# Fitting a nanobody to a charged surface on an archaeal Toprim protein

How do you grip a small greasy patch surrounded by charges? The site on this target, a Toprim domain-containing protein from Archaea, mixes alanine, isoleucine and methionine with acidic side chains and a lysine. Covering the nonpolar atoms tends to pull water away from their charged neighbors, which then need other partners.

Here we follow a nanobody through a series of variants, each built on and compared with the best design so far, called the baseline. All structures and binding effects are computed, and none is measured.

The target sequence: MDPKETLETLNEIMDEMDKASRIMPIIVEGLKDRMALRSLGINGHIIVLNDGDTILGTCEKLAREWSAVIIFTDWDQKGGELAHALMDAMRSMEISYDSEYRANISALVKKDVKDVEGLPSLMRRMRMLSGGGRAVF

The starting nanobody: EVQLVESGGGQVETGGSLRLSCQASGSISSIKLMAWFRQRPGKEREFVATIIFRIGAITYGSSVKGRFTISRDNAKSTVYLQMNSLKPEDTAVYYCYALAGARESWGQGTQVTVSS

Folding the sequences together gives this model.
Amino acid sequence: MDPKETLETLNEIMDEMDKASRIMPIIVEGLKDRMALRSLGINGHIIVLNDGDTILGTCEKLAREWSAVIIFTDWDQKGGELAHALMDAMRSMEISYDSEYRANISALVKKDVKDVEGLPSLMRRMRMLSGGGRAVF
Amino acid sequence: EVQLVESGGGQVETGGSLRLSCQASGSISSIKLMAWFRQRPGKEREFVATIIFRIGAITYGSSVKGRFTISRDNAKSTVYLQMNSLKPEDTAVYYCYALAGARESWGQGTQVTVSS
């Protein structure tokens, strides 16, 4: 897929995720991941995981306010293992989760970037390659 | 494109019940979730309830949890909001909402008025 088509698809996924995040929170690994998503126009609820909590403790805290979440951890090995651990815990506690945004973004970008933090820089590069300075889009 | 039509609003006494309906039409196969929002006089629209189609998840706003029930018919084109134990503070215009891809669709709204 050429950079223009990839960028258009990424923007569509980001637009949808922004709207979904107003109803259910996006779970990310760190503050820089939240900042990255905000810079891409994600204005809904974003929750940063706390290193001091167990996976089950994290899910218990989430369940107090939320019945469904979007899992959006990094797509490197550690992020994938964390996503699976969260999904396993959530299934055992009957908390609903969406992992499709993460999967769809991963499929488009994992050769170029391994973390959510790196996504804005990648998208800027794709914009440059496809339009030569039409970043106002 | 998705069109949404609400029905079931009206006047009811405190403690009473109403059932709202939302019929979706058009490109309904692309709908990922449907939801109810409400707008009280002078306030921003606020989340009431959602059903997320792919995973079957249901979520409620804290002010309505335990009193309201969202459900979906087997044809998956109509969503309901059963409102029980209604209070004067539930008085609002209730809006049906659908997310299909990045496209948001809103109904015209239906007035619910709960009298003391």

Numbering runs sequentially along each chain and follows no antibody scheme. In the starting model, the nanobody's Leu33, Phe47 and Thr50 gather around the target's Ile23. Its third binding loop, CDR3, lies along the same helix, while Arg54 in CDR2 forms a salt bridge with the target's Asp98.

## 1. I52L and G101Q

Ile52 in CDR2 rests on the target's Met24, and Gly101 in CDR3 grazes the target's Glu16. How does I52L with G101Q look for binding? Poor: predicted binding deteriorates.

Both new residues keep the old contacts. Elsewhere, the nanobody's Lys32 leaves Glu16 for the target's Asp98 and Tyr101, and the nanobody's Ala102 gains a backbone hydrogen bond to the target's Lys19. The rearrangement may be a bad trade, though neither substitution can be singled out.

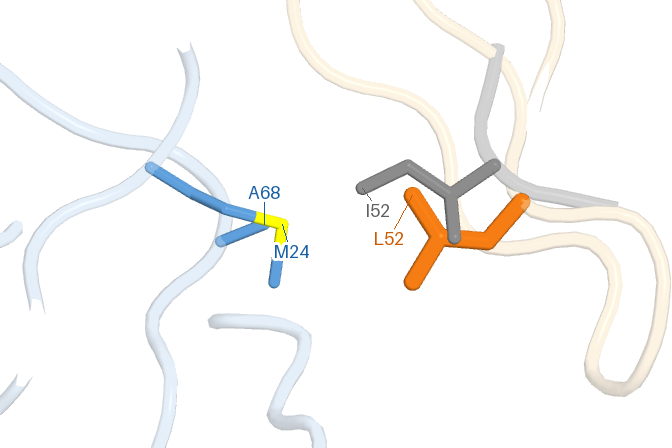
I52L beside the target's Met24 and Ala68, with the old side chain gray, the new one orange and target residues blue. The close-ups each come from a single predicted structure, whose polar contacts are dashed; the text follows the consensus of the predictions, so the two can differ.

## 2. Y97I and G101H

The nanobody's Tyr97 brushes the target's Lys19 and Ile23, while Gly101 sits at the edge of the target's Glu16. Do Y97I and G101H send predicted binding up, down or nowhere? Sharply down.

The model finds no reliable placement for this variant. Tyr97 may support the shape of CDR3, but such light contacts cannot explain the loss.

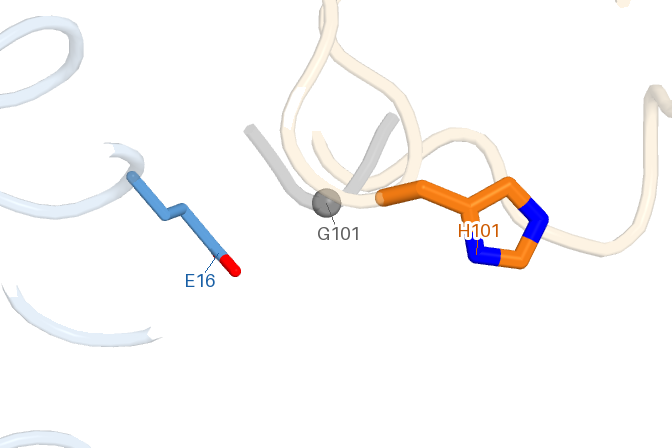
G101H near the target's Glu16, with the variant laid onto the baseline's pose.

## 3. L99F

Leu99 in CDR3 nestles against Glu16, Lys19 and Ala20 on the target's helix. Before L99F goes on an order sheet, does it hurt? Yes, predicted binding suffers badly.

No convincing complex forms in the model. Phenylalanine is also hydrophobic, so the likely problem is shape: its broad, rigid ring may not fit where leucine does.

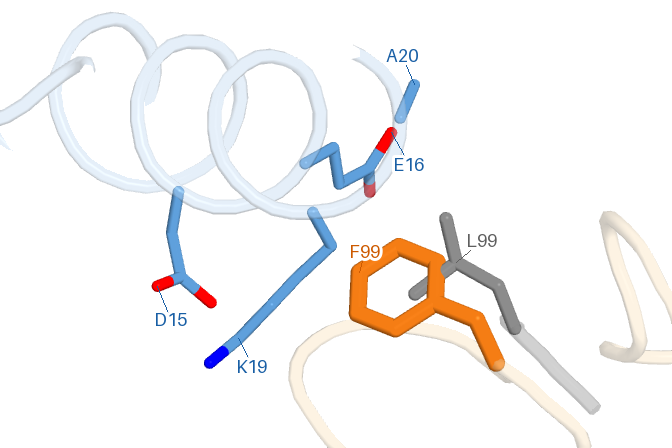
L99F against the target's Asp15, Glu16, Lys19 and Ala20.

## 4. I52V and L99Q

The nanobody's Ile52 covers the target's Met24, and Leu99 meets the target's helix around Ala20. Does pairing I52V with L99Q raise, lower or preserve predicted binding? It lowers it greatly.

The pose becomes uncertain. Valine trims one hydrophobic contact and glutamine makes another polar, so either could be responsible.

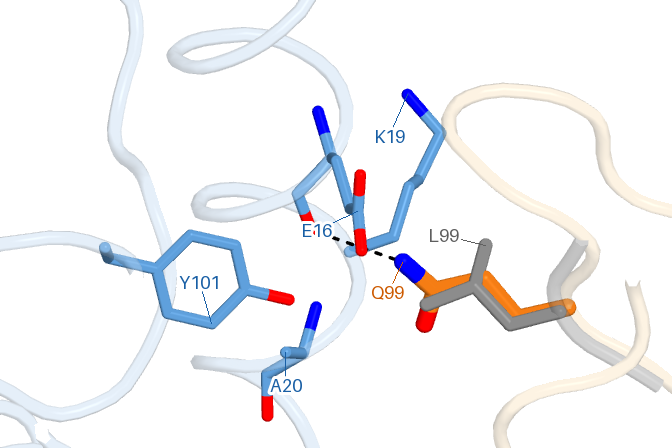
L99Q among the target's Glu16, Lys19, Ala20 and Tyr101.

## 5. S30N and K32F

In CDR1, Ser30 has no lasting contact with the target, while Lys32 forms a salt bridge with the target's Glu16. Does the S30N and K32F variant gain or lose affinity? It gains predicted affinity and becomes the baseline.

Phe32 gives up the salt bridge and settles against the target's Ala20, Met24 and Tyr101. The nanobody's Ile55 also reaches the target's Asp98, and Gly101 adds a backbone hydrogen bond to Glu16. With Asn30 still uninvolved, a ring covering nonpolar surface is a plausible explanation, although the two substitutions are not tested apart.

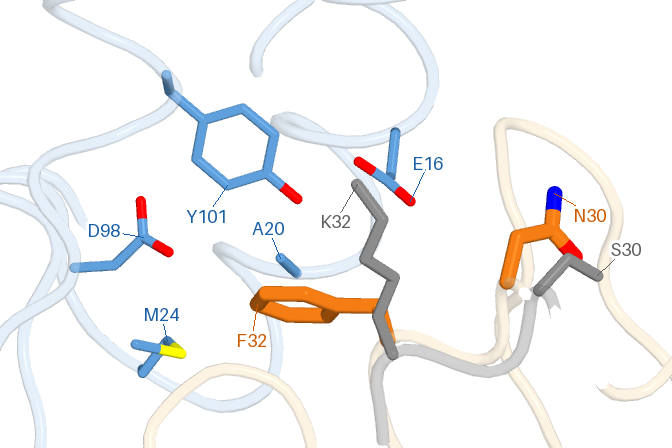
K32F and S30N, shown with the target's Glu16, Ala20, Met24, Asp98 and Tyr101.

## 6. T50I

Thr50 in CDR2 touches the target's Ile23. Is T50I predicted to improve on the new baseline? No, it is a large step backward.

Isoleucine against isoleucine sounds natural, yet the model cannot place this variant with confidence. There may be no room for extra bulk, or threonine's hydroxyl may help organize the nanobody's surface.

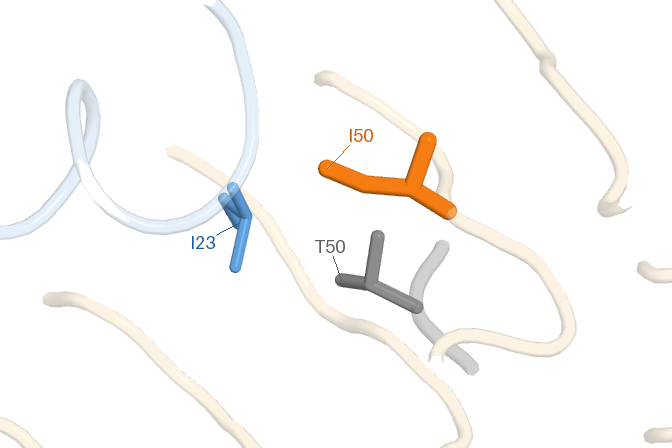
T50I next to the target's Ile23.

## 7. A57V

Ala57 in CDR2 lightly touches Ala68 and Ser96 on the target's strands. How does A57V look for binding? Very poor, with a steep predicted decline.

No dependable pose emerges. Valine branches close to the backbone and may crowd a spot where alanine just fits.

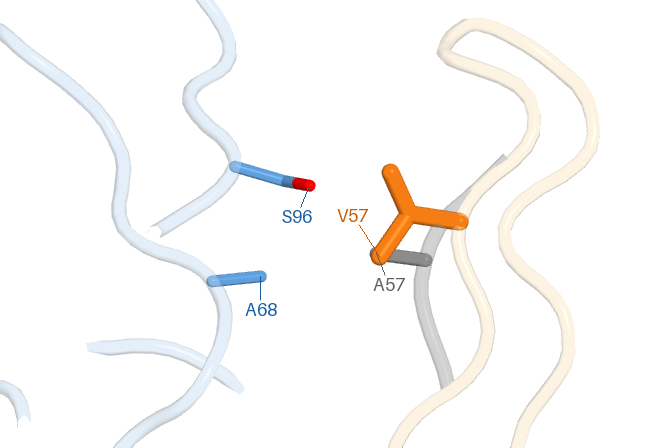
A57V beside the target's Ala68 and Ser96.

## 8. L99Q

The nanobody's Leu99 still lies against the target's Glu16, Lys19 and Ala20. With L99Q alone, is predicted binding up, down or flat? Far down.

This time glutamine is enough by itself to unsettle the modelled complex. It is close to leucine in size, which suggests that the position needs a nonpolar surface to meet Ala20 and the carbon stems of its charged neighbors.

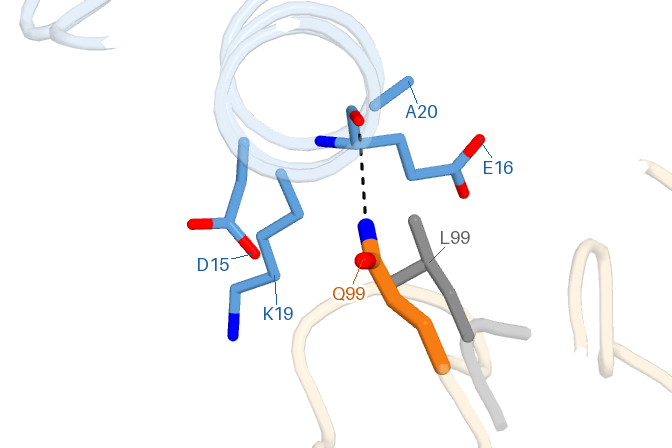
L99Q against the target's Asp15, Glu16, Lys19 and Ala20.

## 9. G56D and A100K

Gly56 in CDR2 has no consistent target partner, and Ala100 in CDR3 only skims the target's Glu16. Would G56D with A100K hurt binding? No, the pair is predicted to help, and both join the baseline.

Neither new side chain adds a direct contact, but the nanobody's Arg54 gains a salt bridge with Glu16. Lys100 may suit the acidic surroundings, or Asp56 may adjust its loop. The contacts do not settle which matters.

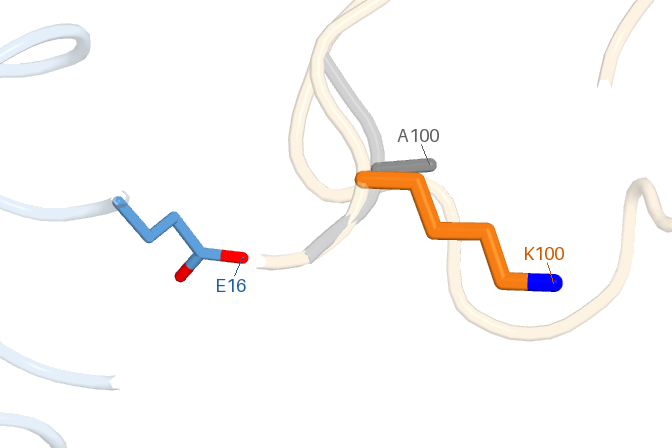
A100K near the target's Glu16.

## 10. G101L

The nanobody's Gly101 hydrogen bonds through its backbone to the target's Glu16. Does G101L raise, lower or preserve binding? It lowers it in the prediction.

The bond survives, and neighboring Ala102 even adds packing and a backbone hydrogen bond to Glu16. The contacts therefore do not explain the decline. Perhaps the loop prefers a conformation that comes more easily to glycine.

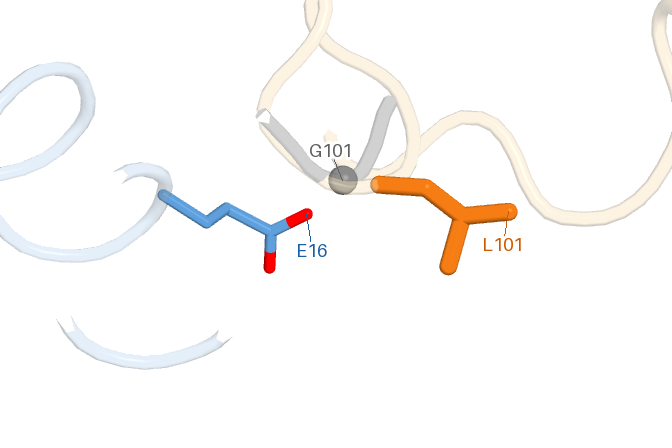
G101L beside the target's Glu16.

## 11. L33Y and A102L

Leu33 in CDR1 leans on the target's Ile23, and Ala102 in CDR3 on the target's Asp15. Is affinity gained or lost with L33Y and A102L? A great deal of predicted affinity is lost.

The model offers no trustworthy arrangement. Both substitutions enlarge residues that already touch the target, so crowding at either is plausible.

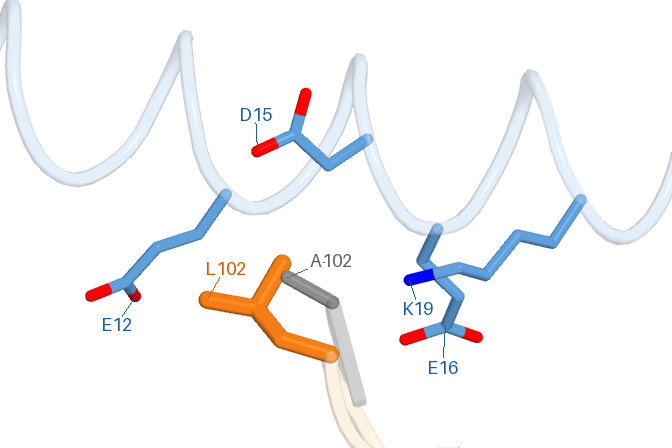
A102L among the target's Glu12, Asp15, Glu16 and Lys19.

## 12. I58M and L99T

Ile58 in CDR2 just reaches the target's Ser67, while Leu99 in CDR3 sits on the target's helix. Should we expect I58M with L99T to beat the baseline? No, the prediction is much worse.

Again the placement is unresolved. Threonine is shorter and more polar than leucine, so a loss fits the other results at position 99, but Met58 may contribute.

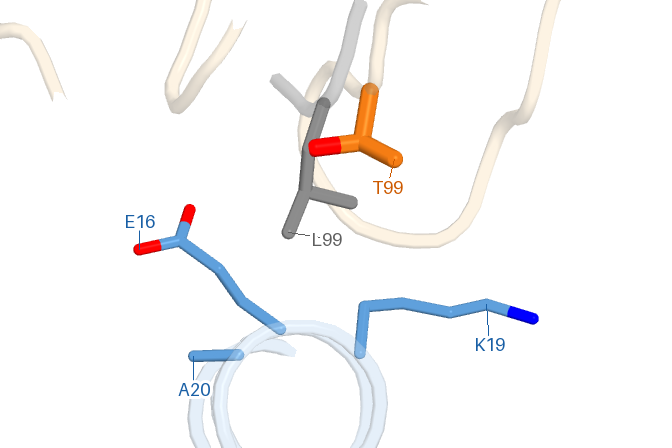
L99T against the target's Glu16, Lys19 and Ala20.

## 13. T50Y

The nanobody's Thr50 shares the target's Ile23 with framework residue Phe47. How are the prospects for T50Y? Bleak: modelled binding deteriorates severely.

Tyr50 still touches Ile23, but Phe47 no longer does, and the nanobody's Arg54 loses contact with the target's Tyr101. The large ring appears to keep its place at its neighbors' expense.

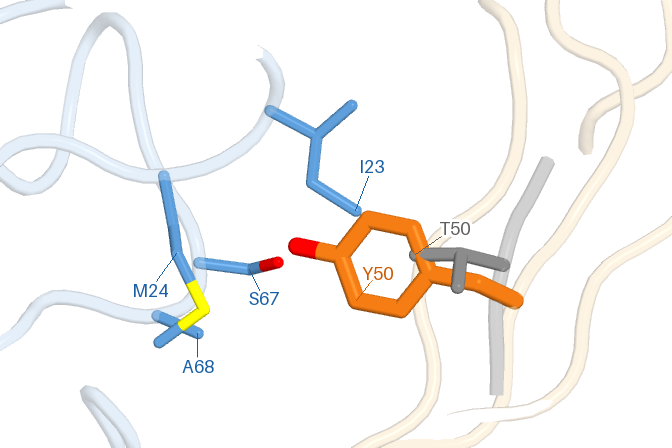
T50Y with the target's Ile23, Met24, Ser67 and Ala68.

## 14. F32A and A57G

The baseline's Phe32 spans the target's Glu16, Ala20, Met24 and Tyr101, while Ala57 in CDR2 brushes the target's Ala68 and Ser96. Which way does predicted binding move with F32A and A57G? Down.

Ala32 retains only Glu16, and Gly57 only a faint touch on Ser96. Losing the ring's broad coverage is a likely cost, though added flexibility from glycine could matter too.

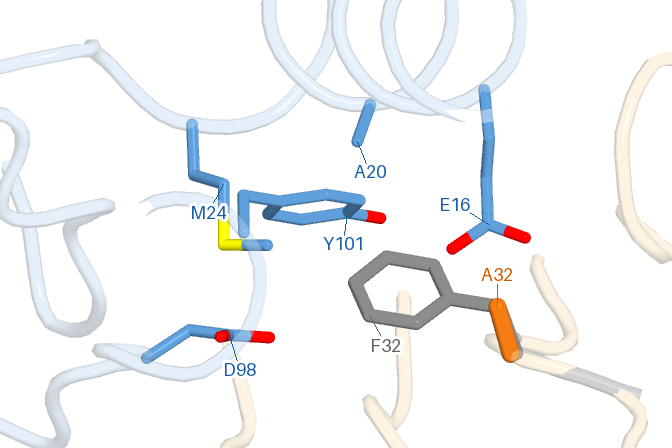
F32A facing the target's Glu16, Ala20, Met24, Asp98 and Tyr101.

## 15. I58P and E104W

Ile58 in CDR2 has a marginal contact with the target's Ser67, and Glu104 in CDR3 rests against the target's Lys19. Would I58P with E104W do any harm? Yes, computed binding suffers heavily.

There is no reliable pose to inspect. Proline could distort the backbone, while tryptophan puts a bulky ring where a negative charge sat beside a lysine.

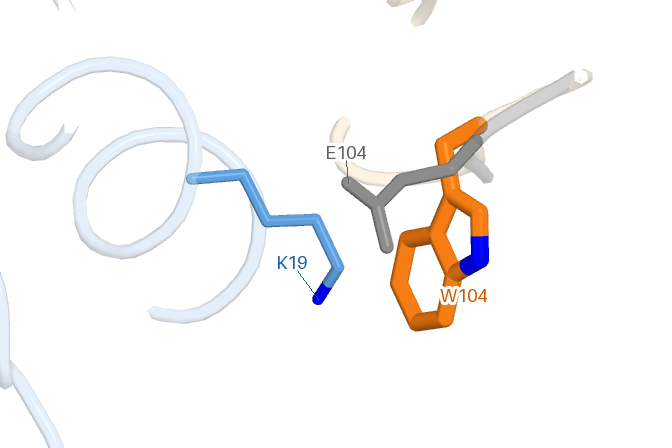
E104W near the target's Lys19, with the variant laid onto the baseline's pose.

## 16. F32Y

The nanobody's Phe32 lies across the target's Glu16, Ala20, Met24 and Tyr101. Does adding a hydroxyl through F32Y raise, lower or preserve predicted binding? It raises it, and this variant becomes the baseline.

Tyr32 keeps those contacts and also touches and hydrogen bonds to the target's Asp98. Giving that carboxylate a partner while still covering the nonpolar patch probably explains the gain, which comes even though the nanobody's Arg54 loses its salt bridge to Glu16.

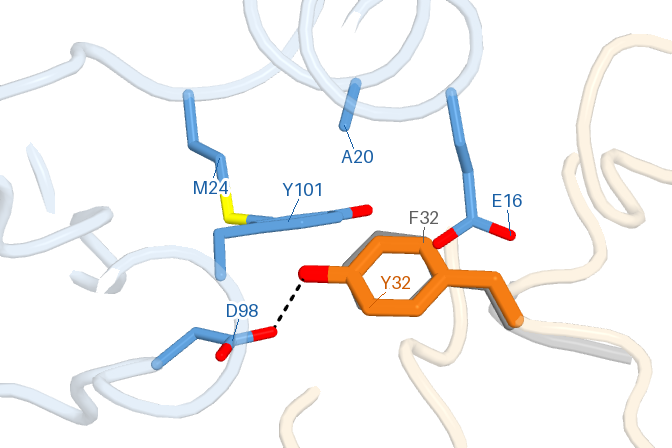
F32Y among the target's Glu16, Ala20, Met24, Asp98 and Tyr101.

## 17. T50W and R54K

In CDR2, Thr50 meets the target's Ile23, while Arg54 pairs with the target's Asp98 and lies against its Glu100 and Tyr101. Do T50W and R54K gain or lose affinity? They bring a large predicted loss.

Trp50 reaches the target's Ile23 and Met24, but the nanobody's Phe47 parts from Ile23, and its Ile55 from the target's Ser96 and Tyr97. Lys54 makes no salt bridge and merely grazes Glu100. Both crowding and the loss of arginine's broad charged group may contribute.

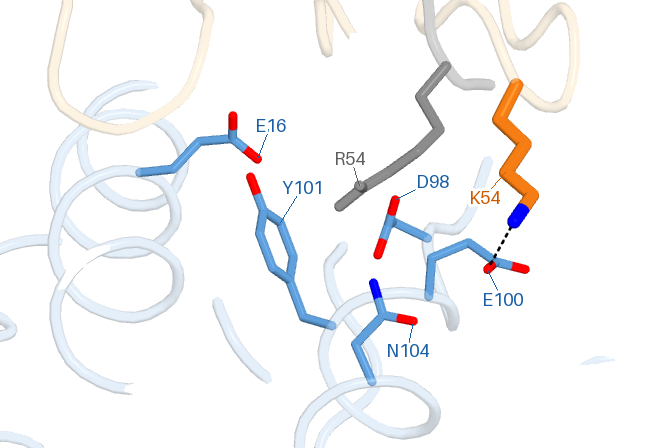
R54K with the target's Glu16, Asp98, Glu100, Tyr101 and Asn104.

## The resulting design

The best design is variant 16, which carries S30N, K32Y, G56D and A100K relative to the start. It is predicted to bind far better than the starting nanobody, and its interface is modelled with confidence.

Its sequence: EVQLVESGGGQVETGGSLRLSCQASGSISNIYLMAWFRQRPGKEREFVATIIFRIDAITYGSSVKGRFTISRDNAKSTVYLQMNSLKPEDTAVYYCYALKGARESWGQGTQVTVSS

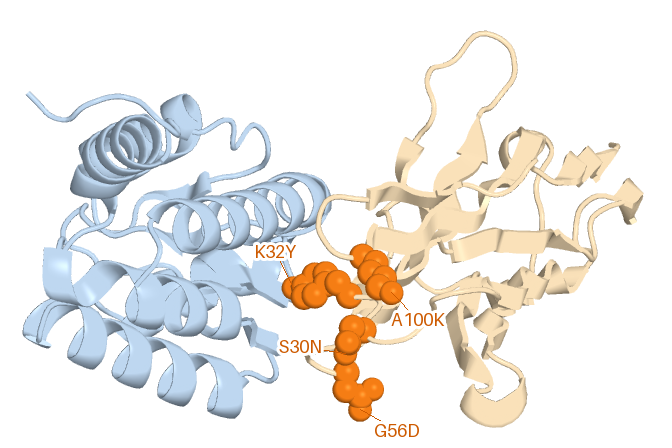
The final complex, with the target pale blue, the nanobody pale orange and side chains that differ from the start as orange spheres.

## What this target wants from a binder

The predictions favor an aromatic ring with a hydrogen bond donor at nanobody position 32, where tyrosine covers the target's Ala20, Met24 and Tyr101 and bonds to its Asp98. At nanobody position 99 they favor leucine against the target's helix, over both a larger ring and a polar side chain.

Around the target's Ile23, the favored arrangement is a hydrophobic cluster of the nanobody's Leu33, Phe37 and Phe47, with a small threonine at position 50. In CDR2, Ile52 covers the target's Met24, Ile55 lies along a target strand, and Arg54 supplies a salt bridge to Asp98. The nanobody's Asp56 and Lys100 are favored as a pair, with their separate roles unknown.

The main thing to avoid is extra bulk where small residues already sit against the target. Enlarging the nanobody's Thr50, Ala57 or Gly101 on its own weakens predicted binding, even when the model shows added contacts.